Side-chain swaps in an antibody against a Lacal_2735 family protein

The target is a Lacal_2735 family protein from Flavobacteriaceae, or possibly one domain of it. Its site is a helical surface with a cluster of lysines, a hydrophobic patch and several acidic side chains.

Target sequence: MNNSQKLLQKKDKLKQKYIQLIEDAYNFRQTDQALSDLKEFEATLILNEINKLMFVVRDTTFALNV

Starting antibody Fv: VH: QVQLQESGPGLVKPSETLSLTCAVSGYSISDNKVWGWIRQPPGKGLEWIGSILDGRFTTYNPSLKSRVTISVDTSKNQFSLKLSSVTAADTAVYYCAGYPIYESSFDNWGQGTLVTVSS VL: QSVLTQPPSVSAAPGQKVTISCSGSSSNIGKYDVSWYQQLPGTAPKLLIYDDNFRASGIPDRFSGSKSGTSATLGITGLQTGDEADYYCGTGKGASPAVFGGGTKLEIK

Folding the sequences together gives this model.
Amino acid sequence: MNNSQKLLQKKDKLKQKYIQLIEDAYNFRQTDQALSDLKEFEATLILNEINKLMFVVRDTTFALNV
Amino acid sequence: QVQLQESGPGLVKPSETLSLTCAVSGYSISDNKVWGWIRQPPGKGLEWIGSILDGRFTTYNPSLKSRVTISVDTSKNQFSLKLSSVTAADTAVYYCAGYPIYESSFDNWGQGTLVTVSS
Amino acid sequence: QSVLTQPPSVSAAPGQKVTISCSGSSSNIGKYDVSWYQQLPGTAPKLLIYDDNFRASGIPDRFSGSKSGTSATLGITGLQTGDEADYYCGTGKGASPAVFGGGTKLEIK
Repeated sequence: MNNSQKLLQKKDKLKQKYIQLIEDAYNFRQTDQALSDLKEFEATLILNEINKLMFVVRDTTFALNV
Repeated sequence: QVQLQESGPGLVKPSETLSLTCAVSGYSISDNKVWGWIRQPPGKGLEWIGSILDGRFTTYNPSLKSRVTISVDTSKNQFSLKLSSVTAADTAVYYCAGYPIYESSFDNWGQGTLVTVSS
Repeated sequence: QSVLTQPPSVSAAPGQKVTISCSGSSSNIGKYDVSWYQQLPGTAPKLLIYDDNFRASGIPDRFSGSKSGTSATLGITGLQTGDEADYYCGTGKGASPAVFGGGTKLEIK
């Protein structure tokens, strides 16, 4: 597996984590507001990491197409 | 290189509070990590005690939650465990550990410290 | 009793292959990433696999992880005597409670 494939695989894993955190936050909103807030906070940290990797992936893809 | 080192009394009397500190070097405990405590009774498996996220949010093993407090001292780059009302069942090797928030696993572990609960 | 179920022991000869299973449920393995740890005798656990199938830094490719539904598997090929250890699966992240399996002793015979 090359470096581009590993970066895309890591990005997909982070997206899965983000989606699960958002689902958890929604599911806990009525029964545990503090946990719901914590899940949302963690989701913002994951989203920031996803955005960093999307920038790196675009640069790698752009270099390959140029 | 990130290193974690547990410290604290190796012997605690029943009904008292077990108190341990984990010193972190080579990494700021404020930087996007989960810091946690795991224990292992002699000859037995691993049991997660609790974790603290970003120095702010704690989660605890439900079976221990009423007796556990985890806290952070950012000025010393340390985090701590307090386990109240100990019994012989709390005798174990205690590990501190940490991992980046965007990874799901503990990737740095201390060497562990044995705490014996005995009269 | 452990929420994540592992066989108590497995054994194989040097050079052979083994798999170690970890059985859970929709509330843990079905939702959260699986990690695998090696604990050599007298030492702290060491991360082998994270996020179901990613090897930790410095871990050789003869170690592999996979997940299907509510079960996870650690694979070890080319077994060496230094692989004799206890192996633990685990789940959990950030705000979620961490859960460990009961552990599997690998014997090299």

Antibody residues are marked HC (heavy chain) or LC (light chain), and unmarked residues belong to the target. Numbering runs sequentially along each chain. Every structure and binding outcome here is computed, not measured. Each variant is built on the template, the best design so far, which is initially the starting Fv.

HC Arg56 grazes Phe41, and LC Asp52 forms a salt bridge with Lys13. Does HC Arg56Trp + LC Asp52Trp gain or lose affinity compared with the template?

Prediction: It loses a great deal of affinity, and no reliable bound structure emerges. Removing a charge pair and adding bulky rings could both contribute.

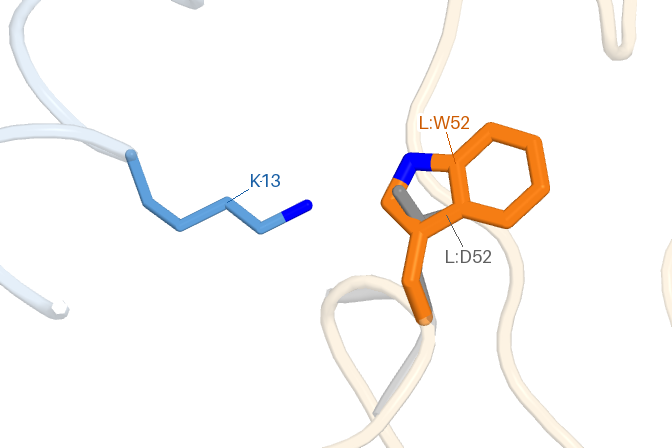
LC Asp52Trp is overlaid on the template's pose near Lys13, with the old side chain gray, the new one orange and target residues blue. In every panel, a dashed line is a polar contact in that particular model; only those that persist from model to model count as bonds in the text.

LC Phe54 rests against Gln9 and Lys10, while HC Arg56 brushes Phe41. Is HC Arg56Met + LC Phe54Leu a tighter or a looser binder than the template?

Prediction: Looser. Neither new residue keeps a steady contact, and LC Asp33 and LC Asp52 lose their salt bridges to Lys13, despite added packing elsewhere. The ring may help position these aspartates, though either swap could be responsible.

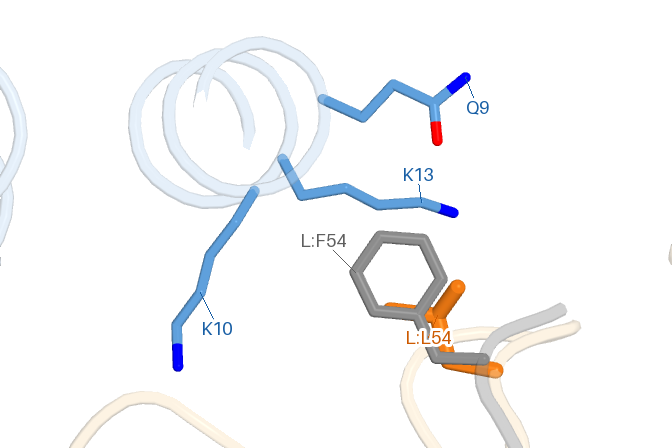
LC Phe54Leu is shown with Gln9, Lys10 and Lys13.

HC Phe57 lies against Leu38 and Phe41. How does HC Phe57Trp look for binding?

Prediction: Unremarkable, with binding about unchanged. Tryptophan covers the same residues, while LC Asp51 loses a backbone hydrogen bond to Lys13. The patch seems to accept a larger ring without rewarding it, and the template stays.

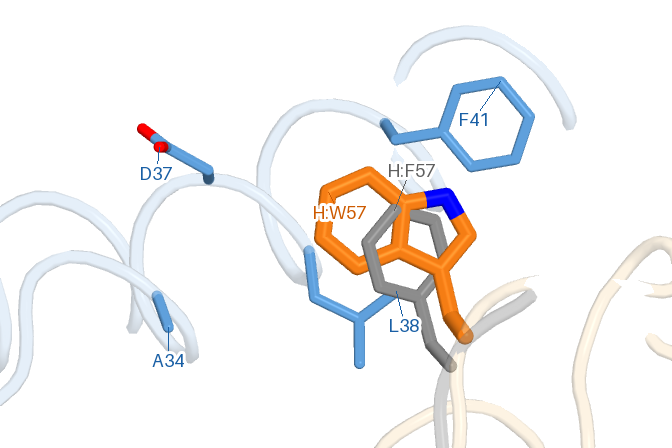
HC Phe57Trp is shown with Ala34, Asp37, Leu38 and Phe41.

LC Lys31 leans on Gln20 and pairs with Asp24, and LC Phe54 meets Gln9 and Lys10. Does LC Lys31Leu + LC Phe54Thr gain or lose affinity?

Prediction: It loses affinity heavily. The antibody cannot be placed with confidence, perhaps because a charge pair and an aromatic contact are removed together.

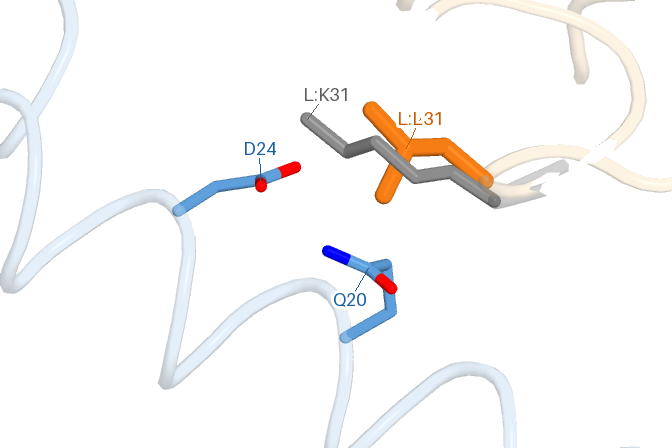
LC Lys31Leu is overlaid on the template's pose near Gln20 and Asp24.

HC Asn32 just reaches Leu45, while LC Tyr32 contacts Gln20 and hydrogen bonds to Asp24. Is HC Asn32Ser + LC Tyr32Ile tighter or looser than the template?

Prediction: Looser. The serine settles against Leu45, but the isoleucine finds no lasting partner, and LC Lys31 slips off Gln20. Isoleucine lacks tyrosine's reach and hydroxyl, a plausible cause that this pair cannot isolate.

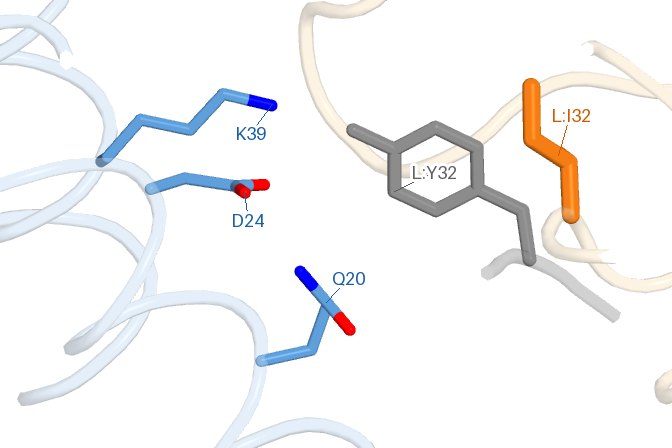
LC Tyr32Ile is shown with Gln20, Asp24 and Lys39.

HC Ile101 sits against Glu42 and Leu45. HC Tyr102 contacts Glu49 and makes a backbone hydrogen bond to Lys17. How does HC Ile101Val + HC Tyr102Asp look for binding?

Prediction: Very promising: binding improves greatly, and this variant becomes the template. Valine fits against Leu45 and Ile46, and HC Leu53 also reaches Leu45. The aspartate gains a salt bridge and a backbone hydrogen bond to Lys10, although it lies near the like-charged Glu49. Smaller side chains may seat this CDR-H3 loop better, and an acid should suit the lysines, but neither swap can be credited alone.

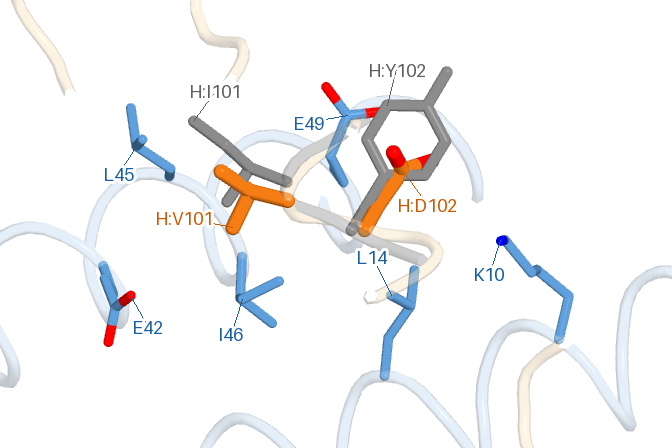
HC Ile101Val + HC Tyr102Asp is shown with Lys10, Leu14, Glu42, Leu45, Ile46 and Glu49.

In this template, HC Asn32 contacts Leu45 and LC Lys31 contacts Gln20. Does HC Asn32Gly + LC Lys31Arg gain or lose affinity?

Prediction: Neither; affinity is roughly conserved. Arginine makes a backbone hydrogen bond to Gln20 and salt bridges to Glu23 and Asp24. However, glycine hardly reaches Leu45, HC Asp102 loses its salt bridge and LC Tyr32 leaves Gln20, so gains and losses may cancel.

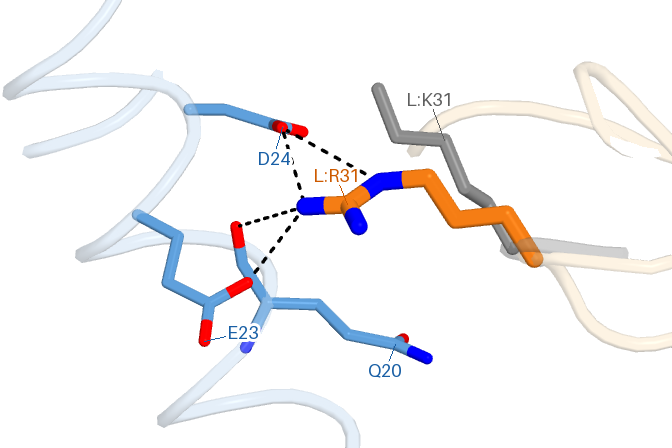
LC Lys31Arg is shown with Gln20, Glu23 and Asp24.

The template retains LC Lys31 against Gln20. Is LC Lys31Arg alone a tighter or a looser binder?

Prediction: Neither; affinity about matches the template. Arginine hydrogen bonds to Gln20 and pairs with Glu23 and Asp24, while LC Tyr32 again leaves Gln20. The new charge pairs may only just repay the cost of shedding water.

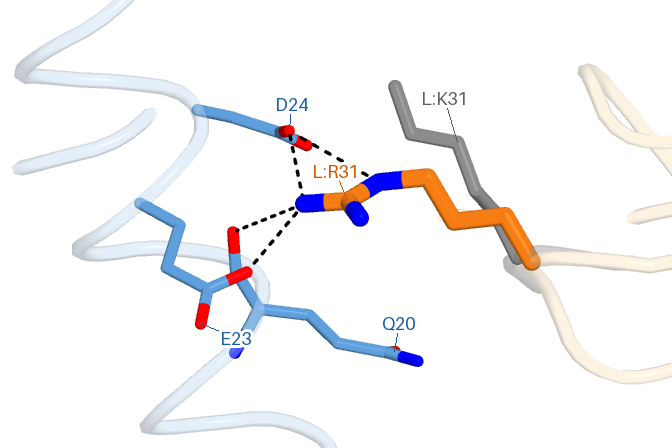
The single swap LC Lys31Arg appears beside Gln20, Glu23 and Asp24.

HC Asp54 touches Phe41, while LC Asp51 rests on Lys13 and pairs with Lys17. How does HC Asp54Tyr + LC Asp51Arg look for binding?

Prediction: Very poor; binding deteriorates sharply, with no dependable model of the complex. A positive charge among the target's lysines probably repels them, though the bulky tyrosine may also interfere.

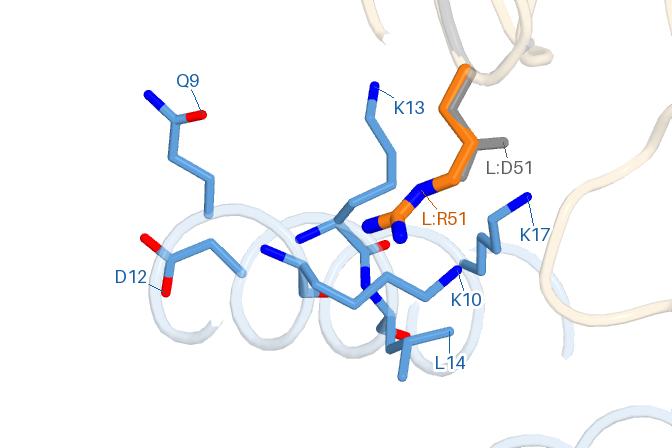
LC Asp51Arg is overlaid on the template's pose near Lys10, Lys13 and Lys17.

HC Val101 nestles against Leu45 and Ile46. Does HC Val101Ala gain or lose affinity?

Prediction: It loses affinity by a wide margin. Alanine only skims Glu42, Leu45 and Ile46. HC Asp102 loses its salt bridge to Lys10, and HC Ser104 its hydrogen bond to Lys17. A branched hydrophobic side chain apparently both fills this spot and steadies the loop.

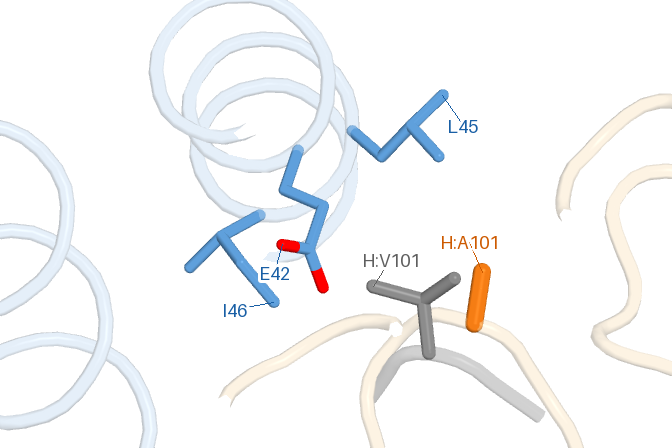
HC Val101Ala is shown with Glu42, Leu45 and Ile46.

LC Ala95 has no steady partner in the template. Is LC Ala95Ser tighter or looser?

Prediction: Neither; affinity stays close to the template's. Serine touches Leu38 and hydrogen bonds to Glu42, but these bonds may merely replace ones made with water. The swap is not kept.

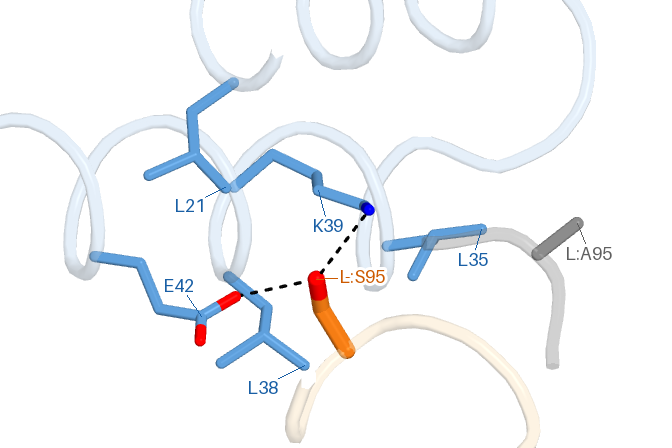
LC Ala95Ser is shown near Leu38, Lys39 and Glu42, with the old binder overlaid on the new pose.

LC Lys93 makes only glancing contact with Lys39. How does LC Lys93Thr look for binding?

Prediction: Promising: binding improves, and this variant becomes the template. Threonine has no steady target contact. HC Leu53 and HC Val101 gain packing against Glu42, while HC Asp102 loses its salt bridge to Lys10. The contacts do not clearly explain the gain, although relief of repulsion from Lys39 is plausible.

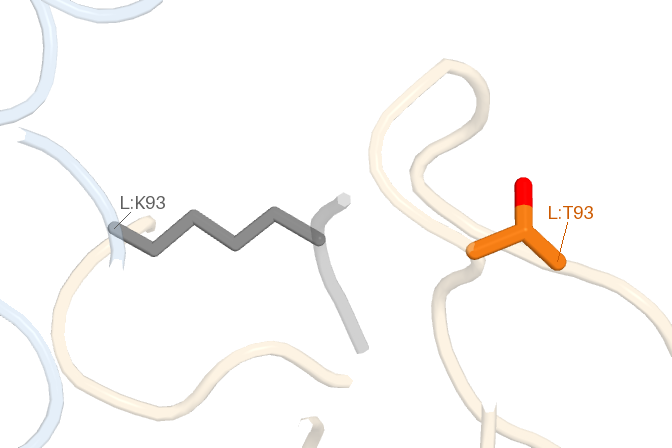
LC Lys93Thr is shown with the old binder overlaid on the new pose and no target residue near enough to draw.

LC Lys31 still rests on Gln20. Does LC Lys31Arg gain or lose affinity on the updated template?

Prediction: Neither; affinity is essentially conserved. Arginine keeps the Gln20 contact and again pairs with Glu23 and Asp24, suggesting that extra salt bridges here are worth little.

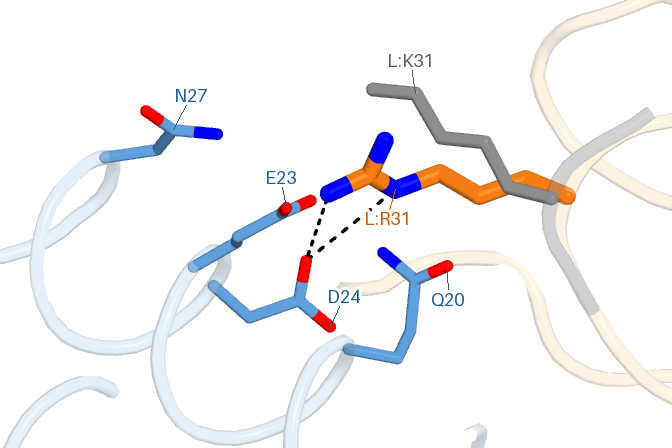
LC Lys31Arg is shown with Gln20, Glu23, Asp24 and Asn27.

HC Phe57 now covers Asp37, Leu38 and Phe41. Relative to the template, is HC Phe57Tyr tighter or looser?

Prediction: Neither; affinity is about equal. Tyrosine covers the same residues, so the ring probably matters more than the added hydroxyl.

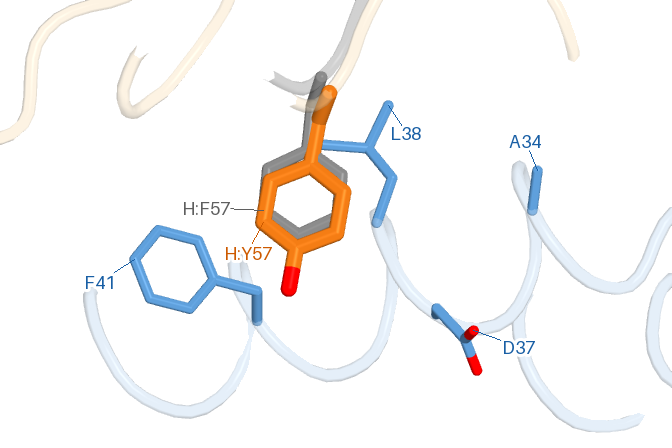
HC Phe57Tyr is shown with Ala34, Asp37, Leu38 and Phe41.

The template keeps HC Phe57 on that patch, and HC Ser104 hydrogen bonds to Lys17. How does HC Phe57Val + HC Ser104Glu look for binding?

Prediction: Very poor; binding deteriorates greatly. The new valine reaches only Leu38, the glutamate scarcely meets Lys17 despite its opposite charge, and HC Val101 leaves Ile46. Lost aromatic coverage and an overlong polar side chain may share the blame.

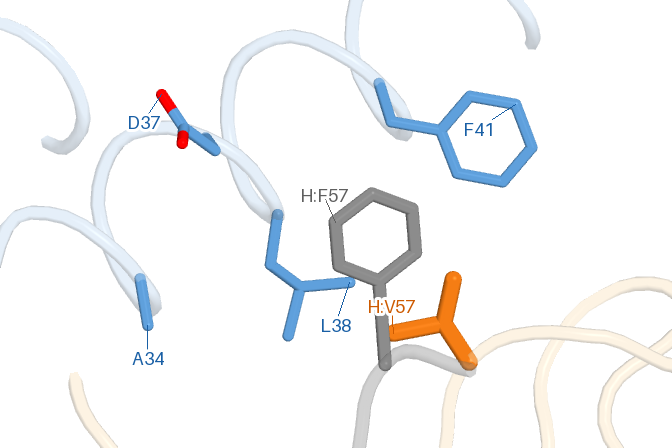
HC Phe57Val is shown with Ala34, Asp37, Leu38 and Phe41.

HC Glu103 brushes Lys10 and Lys17, and LC Ala95 grazes Phe28 and Leu35. Does HC Glu103Ile + LC Ala95Ser gain or lose affinity?

Prediction: Neither; affinity is broadly conserved. Both new side chains stay at the fringe, which may explain the tolerance, even though HC Asp102 and LC Asp51 lose polar contacts with Lys10.

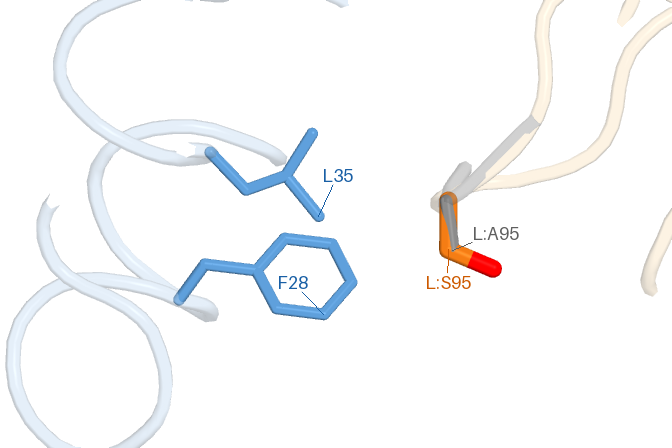
LC Ala95Ser is shown with Phe28 and Leu35.

The best design overall carries HC Ile101Val + HC Tyr102Asp + LC Lys93Thr. It is predicted to bind far better than the starting Fv, with a confidently modelled interface.

Final sequence: VH: QVQLQESGPGLVKPSETLSLTCAVSGYSISDNKVWGWIRQPPGKGLEWIGSILDGRFTTYNPSLKSRVTISVDTSKNQFSLKLSSVTAADTAVYYCAGYPVDESSFDNWGQGTLVTVSS VL: QSVLTQPPSVSAAPGQKVTISCSGSSSNIGKYDVSWYQQLPGTAPKLLIYDDNFRASGIPDRFSGSKSGTSATLGITGLQTGDEADYYCGTGTGASPAVFGGGTKLEIK

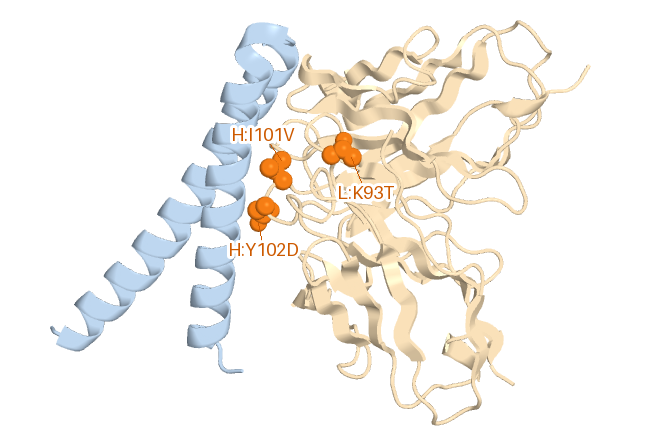
The final complex shows the target in pale blue and the binder in pale orange, with changed side chains as orange spheres.

On the target's hydrophobic patch, the predictions favor an aromatic ring at HC 57 over Leu38 and Phe41, supported by HC Leu53, and valine at HC 101 against Glu42 and Ile46, paired with aspartate at HC 102. Facing Lys10, Lys13 and Lys17, they favor keeping LC Asp33, LC Asp51, LC Asp52 and the small HC Ser104, with LC Phe54 alongside. Near Gln20 and Asp24, they favor LC Tyr32 and either lysine or arginine at LC 31, while neutral threonine is preferred to lysine at LC 93.

The predictions argue against shrinking HC 101 to alanine. Less directly, since those swaps come in pairs, they also argue against removing the interface's rings at HC 57, LC 32 or LC 54, or replacing the lysine-facing aspartates with bulky or positive residues. Extra polar contacts at LC 31 or LC 95 bring no clear predicted gain.